# Side-chain substitutions in a minibinder against an Actinomycetes winged helix protein

The site posed a problem of mixed chemistry: a binder had to cover small and branched nonpolar residues on a helix and a neighboring strand while accommodating several glutamates along the same helix. The target was a winged helix DNA-binding domain-containing protein from Actinomycetes, possibly represented by a single domain, and the binder was a helical miniprotein of 63 residues.

Target sequence: MGLFRRPSASASSVPPDLLAALALERGERLLGAHSTSTRAGAAWLLATTHRLGLGSASEGLLWLRPWHEVDQASWQREARTLAVTFVDSSRVQQYPLDEATHFLQVFRERVQASVVAAVDLALSGPRKARAVIRADLRTGDLVEQVVLGRGTRPSPEIDEIAAAVLVGLREEVGLPPARG

Starting binder sequence: MLSPEFRRFEERFLREYRRVRSREGRRELWQERMVELVKEFRRRGGPKEELEERIREFRRELR

Backbone model:
Amino acid sequence: MGLFRRPSASASSVPPDLLAALALERGERLLGAHSTSTRAGAAWLLATTHRLGLGSASEGLLWLRPWHEVDQASWQREARTLAVTFVDSSRVQQYPLDEATHFLQVFRERVQASVVAAVDLALSGPRKARAVIRADLRTGDLVEQVVLGRGTRPSPEIDEIAAAVLVGLREEVGLPPARG
Amino acid sequence: MLSPEFRRFEERFLREYRRVRSREGRRELWQERMVELVKEFRRRGGPKEELEERIREFRRELR
């Protein structure tokens, strides 16, 4: 007689009030959830088809962001921590996870689904930035982004370079069939 | 209308572009040359809105 064991990251363990606070839209589904912690204590990461959220029973939803606002993430195996960077900040957010295989698969798949095209900008010195086209996974609309690397300040030069480079990327994602 | 500097850039770019046949190579060429072009125009203090419009027009001409 064998025992069936549930995955450790399960939506059924999320506080019901927090699930309700997601206010899922028509066609939106919760894909995964995982416990984590913040300075204030126990919390939950919540991954839907459209958005990524963080919340707790005591504070409710702390934030809720569409996938196209998530830039990168990496699993830091020894620290058992998911490191996340959002498009609008080079600060790394860290989320401890203890058993996260399913949640990490969902997370990675959603981030990958949001990226349509990207290039690194060739900037002088140590500055790093990327020009990116992402899709809003709710609507399919395309969003053009400039993502600054760690230690790189916003500047008009970077914005102008990105705009010029994006002219080419935009053509690639929307190009008609090759002309004969 | 079209500055002499931009026309010289276009002529050089077109020679390079015609020799690069792969899509990825052309993407890399565009990126590299756009960085150079923007830096040059910023150094000179040219009007950025006119440059952006001309870059869009130039890209359409490459089709």

All structures were computed, and every binding outcome was inferred from them without measurement. Each variant was made from the baseline, the best design up to that point. Below, residues numbered above 100 belong to the target and all others to the binder.

## 1. R59Q

R59, in binder helix 3, lay against target V167, G168 and E171. Relative to the baseline, R59Q gave a poorer predicted binder and was discarded. Glutamine still touched V167 and hydrogen-bonded to E171 but no longer reached G168. Contacts also changed at binder Q31, V35 and K48, leaving no single evident cause.

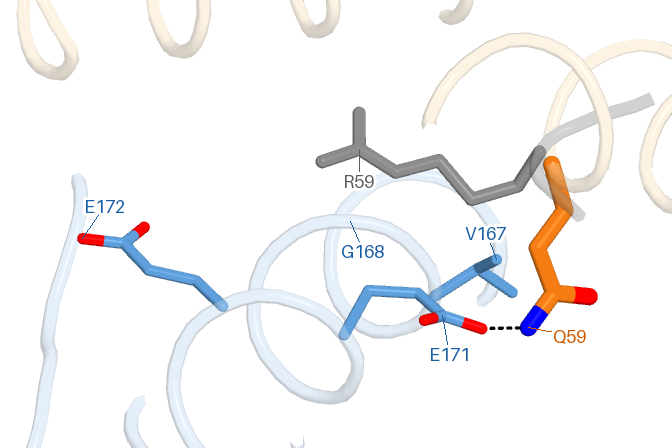
R59Q, with the old side chain in gray, the new one in orange, and target V167, G168, E171 and E172 in blue. Each close-up shows one of several predicted models, with close polar atoms joined by dashes; some don't hold up in repeat predictions, and the text doesn't count them.

## 2. V38H

V38, in helix 2, rested on target E160 and I161. After V38H the modelled interface was plausibly far less stable, and valine was retained. The variant could not be placed reliably on the target. A larger, polar ring probably fitted poorly where a compact aliphatic group had met the target helix.

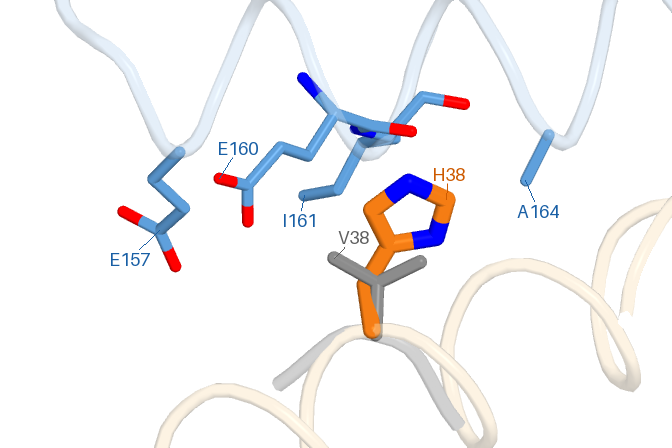
V38H laid onto the earlier design's pose, with target E157, E160, I161 and A164.

## 3. R42H

R42, in helix 2, contacted target P156 and E157 and formed a salt bridge with E160. With R42H in place, the binder was predicted to bind more loosely, so the baseline stood. Histidine touched E157 and hydrogen-bonded to E160, but the salt bridge and the P156 contact disappeared. A shorter, mostly neutral side chain likely complemented this acidic patch less well.

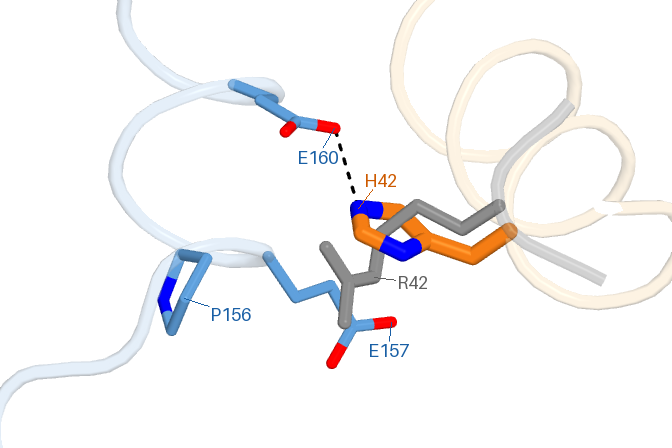
R42H beside target P156, E157 and E160.

## 4. K39H

K39, in helix 2, only grazed target A122, L123, S124, E157 and I161. Compared with the baseline, K39H produced a better predicted binder and was carried forward. Histidine settled against E157 and hydrogen-bonded to it, so a defined polar contact in place of a mobile lysine may explain the gain. Binder Q31 also moved from V119 to L121 and the A122 backbone, while V35 left A122.

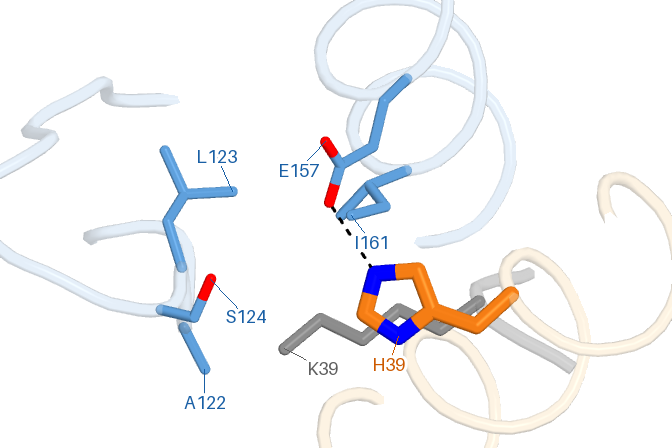
K39H among target A122, L123, S124, E157 and I161.

## 5. R59Q with H39 present

R59Q was repeated on the new baseline, where R59 still met target V167, G168 and E171. The computed interface was plausibly much less stable, and arginine stayed. Glutamine again hydrogen-bonded to E171 and lost G168. Elsewhere, binder R56 left V167, and L51 replaced K48 against E160. Helix 3 may have shifted, although the contacts did not explain the size of the penalty.

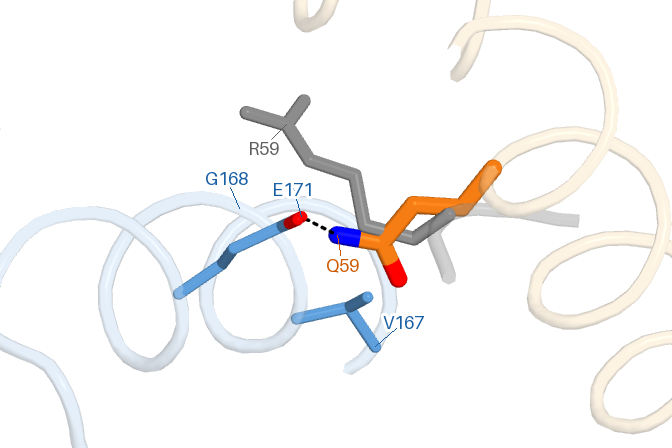
R59Q near target V167, G168 and E171.

## 6. M34V and R59L

This variant combined M34V, at a helix 2 residue touching target A164, with R59L, at the residue spanning V167, G168 and E171. With both substitutions, the binder was expected to bind far more loosely, and neither was kept. No dependable arrangement of the complex emerged. Valine is shorter than methionine and less favorable in helices, while leucine removes a charge, but their effects could not be separated.

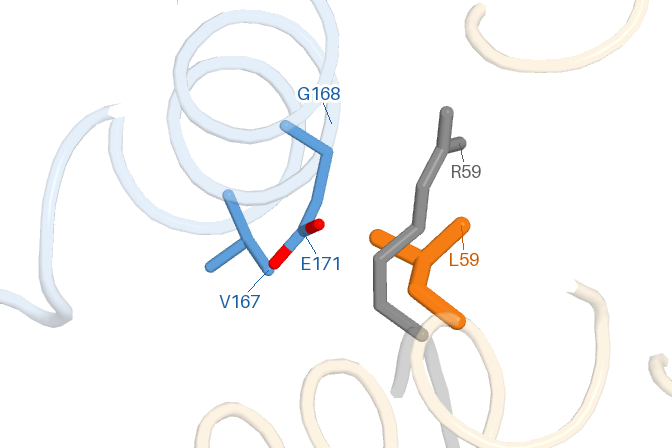
R59L with target V167, G168 and E171.

## 7. Q31R

Q31, in helix 2, hydrogen-bonded to the backbone of target D120 and A122 and lay against L121, A122 and V165. Relative to the baseline, Q31R yielded a much poorer predicted binder and was dropped. Arginine reached V119 and L169 and paired with E172, and the binder shifted on the target. W30 and M34 lost their contacts with A164, and V35 left I161. Accommodating the long side chain apparently cost more than the new contacts returned.

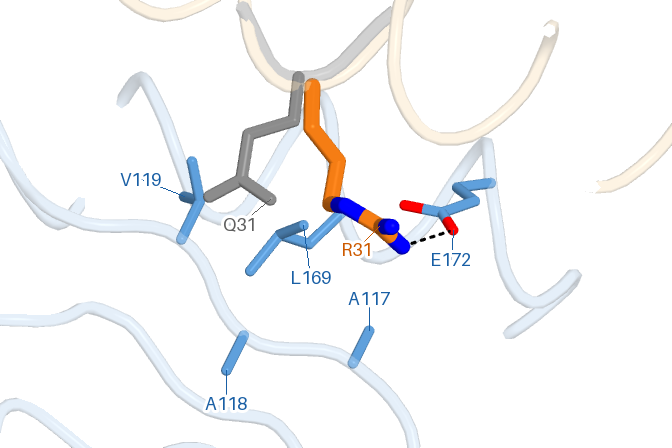
Q31R with the old binder laid onto the new pose, showing target A117, A118, V119, L169 and E172.

## 8. Q31A

Q31A removed the same glutamine, with its hydrogen bonds to the backbone of target D120 and A122. The modelled interface was plausibly more stable afterward, and the substitution joined K39H in the baseline. Alanine nestled against V119 and V165, binder W30 and M34 both gained contact with V165, and V35 regained A122. A methyl group probably let helix 2 sit more snugly on the nonpolar surface, outweighing the lost hydrogen bonds.

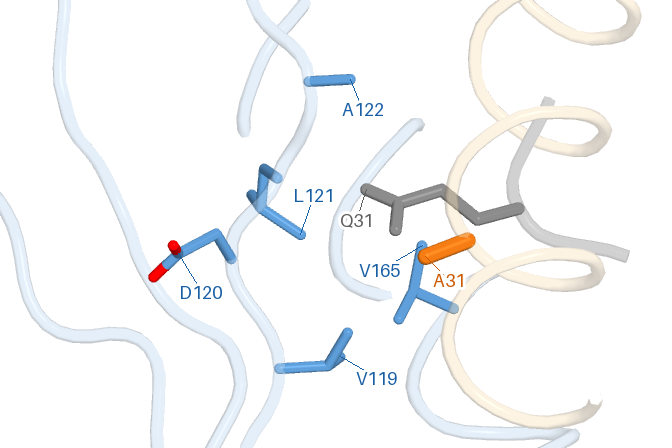
Q31A beside target V119, D120, L121, A122 and V165.

## 9. R59E

R59E reversed the charge of the residue lying on target V167, G168 and E171. With this substitution, the binder was predicted to hold the target more loosely, and the baseline was unchanged. Glutamate still touched V167 and E171, but placed its negative charge near that of E171, making repulsion a likely contributor. Binder R27 also lost a hydrogen bond to the A118 backbone, and packing was lost between H39 and E157 and between R56 and V167.

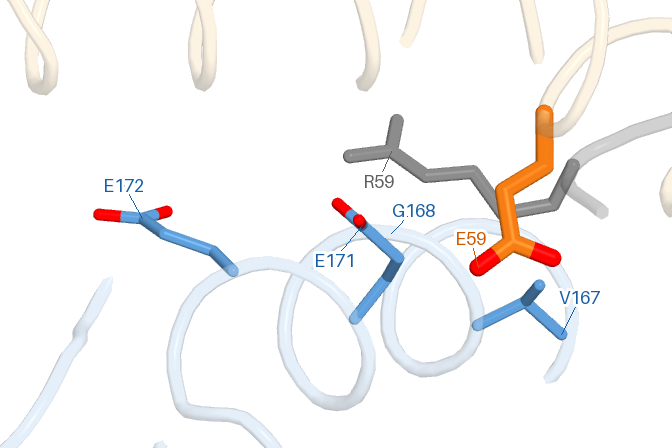
R59E near target V167, G168, E171 and E172.

## 10. M34F and R59L

M34 now touched target A164 and V165, while R59 retained V167, G168 and E171. Against the baseline, M34F with R59L made a far poorer predicted binder, and the pair was discarded. The binder's position was too uncertain to assign contacts. A rigid phenyl ring may have crowded the target helix, but neither substitution was examined alone.

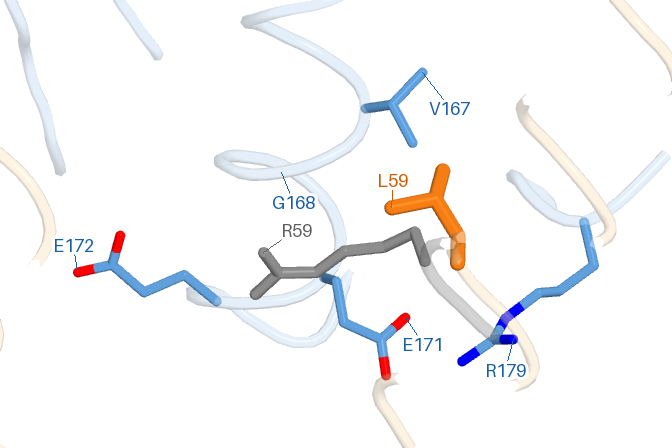
R59L in the variant laid onto the earlier design's pose, with target V167, G168, E171, E172 and R179.

## 11. R59F and R63Y

Aromatic residues replaced R59, which covered target V167, G168 and E171, and the terminal loop residue R63, which only brushed E171. The computed interface was plausibly far less stable, so both arginines remained. F59 met G168 and E171, and Y63 reached L175. However, binder A31 lost V119 and V165, H39 no longer packed against E157, and R56 approached the like-charged R170. Together the substitutions may have unseated helix 2.

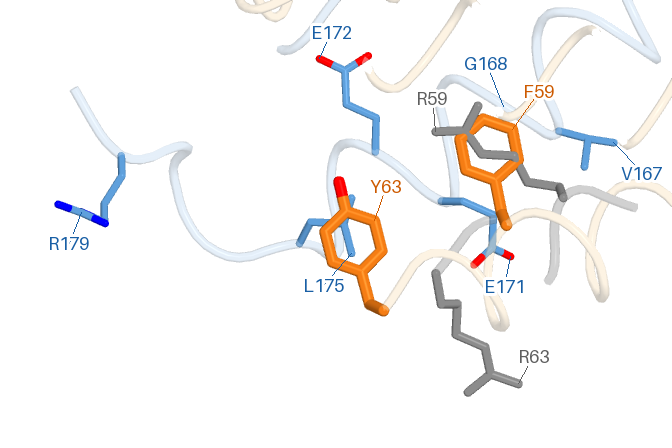
R59F and R63Y with target V167, G168, E171, E172, L175 and R179.

## 12. A31V

A31 sat against target V119 and V165. Once A31V was introduced, the binder was expected to bind much more loosely, and alanine was retained. Valine kept both contacts and added L121 and A122, while binder W30 gained a hydrogen bond to the V165 backbone and R59 a salt bridge with E171. These gains did not explain the result. The β-branched side chain may have strained a tight space or weakened the helix.

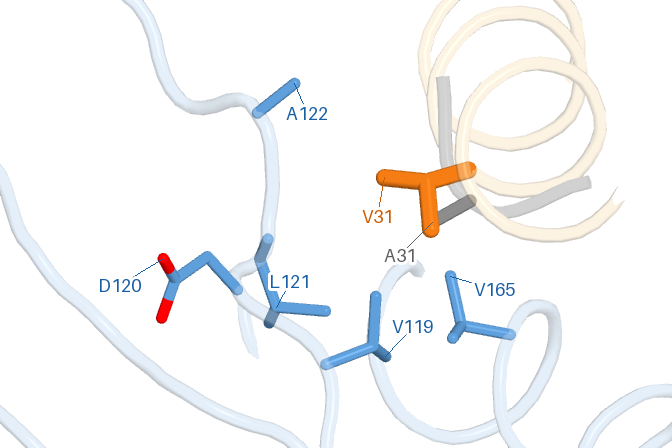
A31V among target V119, D120, L121, A122 and V165.

## 13. K48R

K48, in helix 3, leaned on target E160. Relative to the baseline, K48R gave a roughly equivalent predicted binder and was not adopted. Arginine kept the contact and added a salt bridge with E160. That glutamate already paired with binder R42, which may have left little to gain from another partner.

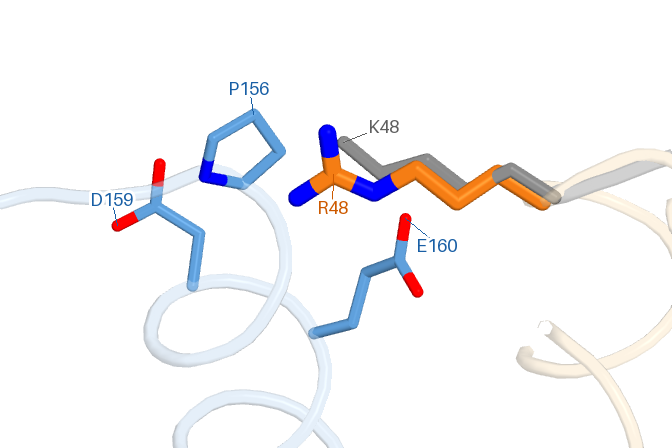
K48R beside target P156, D159 and E160.

## 14. R42L

R42 lay along target E157 and formed its salt bridge with E160. After R42L the modelled interface was plausibly less stable, and arginine stayed. Leucine scarcely reached either glutamate, and a new salt bridge between binder R59 and E171 did not compensate. As with histidine, the result suggested that position 42 benefited from length and positive charge.

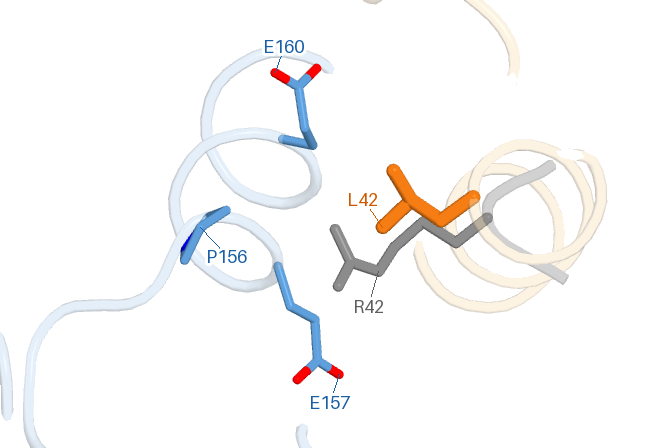
R42L near target P156, E157 and E160.

## 15. K48Y

K48Y put an aromatic ring in place of the lysine touching target E160. With tyrosine installed, the binder was predicted to bind about as before, and the baseline kept lysine. Y48 rested on E160 and hydrogen-bonded to the backbone of E160 and A164, while binder R56 came near the positive R170. These effects may have cancelled, or position 48 may simply have contributed little.

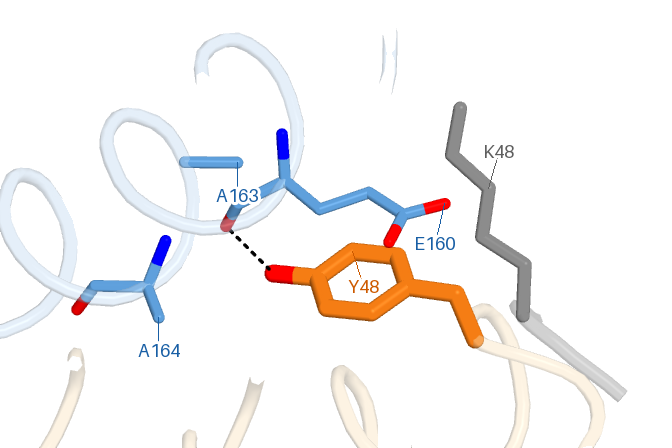
K48Y with target E160, A163 and A164.

## 16. F58L and R59L

Leucines replaced two neighbors in helix 3: F58, which had no consistent target contact, and R59, which touched target V167, G168 and E171. Compared with the baseline, the pair produced a better predicted binder, and both were carried forward. L58 also lacked a consistent target contact, and L59 touched only E171. Binder W30 gained a hydrogen bond to the V165 backbone, whereas R27 lost its bond to A118 and R56 left V167. Repacking within the binder may have improved the seating of W30, but neither leucine could be credited individually.

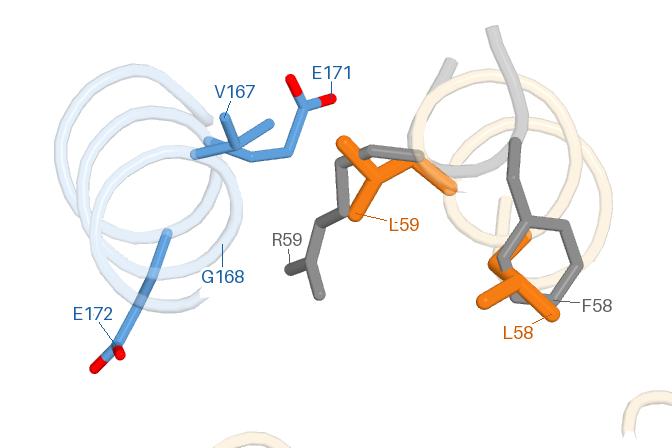
R59L and F58L with target V167, G168, E171 and E172.

## 17. M34L

M34 lay across target A164 and V165. The computed interface after M34L was plausibly less stable, and methionine was retained. Leucine touched only V165, binder W30 lost its hydrogen bond to A164, and E172 lost a salt bridge with R23 and packing with R27. New contacts at R27, W30 and L59 did not make up the difference. The flexible, unbranched methionine probably fitted this space better.

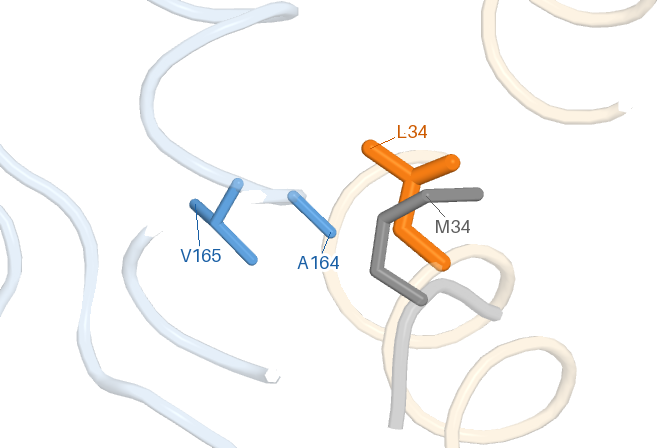
M34L beside target A164 and V165.

## The resulting design and what the target favored

The best design came from variant 16 and carried Q31A, K39H, F58L and R59L. It was predicted to be a far better binder than the starting design, and its interface was modelled with confidence.

Final binder sequence: MLSPEFRRFEERFLREYRRVRSREGRRELWAERMVELVHEFRRRGGPKEELEERIRELLRELR

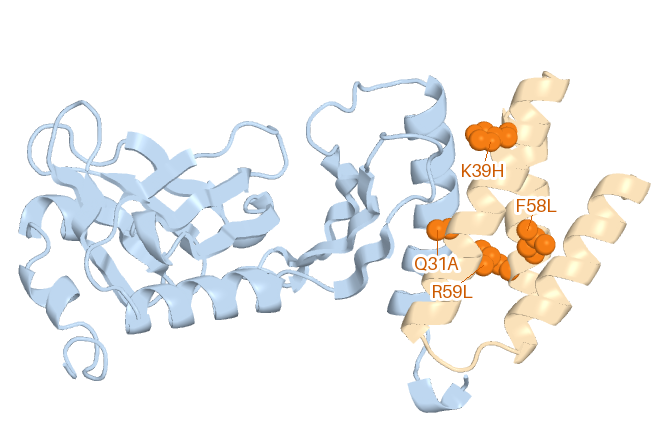
The whole final complex, with the target in pale blue, the binder in pale orange, and side chains that differ from the start as orange spheres.

The predictions favored a closely fitting nonpolar face on binder helix 2. Position 31 did best with alanine against target V119 and V165, position 34 with methionine across A164 and V165, and position 38 with compact valine against E160 and I161. W30, which hydrogen-bonded to the backbone of A164 and V165, and V35, which covered A122 and I161, completed this face but were never varied.

Around that core, the models favored polar or positive partners for the target's glutamates, notably histidine at 39 for E157 and arginine at 42 for E160. R23 and R27 paired with E172 and R63 with E171, although their individual contributions were not isolated. On helix 3, I55 covered A164 and V167, position 48 accepted lysine, arginine or tyrosine, and leucine at 59 was favored only in the variant that also had leucine at 58.

The predictions argued against arginine or valine at 31, leucine at 34, histidine at 38, loss of the charge at 42, and glutamine or glutamate at 59. They also disfavored paired aromatics at 59 and 63, and valine or phenylalanine at 34 combined with R59L. Added contacts alone did not ensure better predicted binding, and the fit of helix 2 appeared to matter more.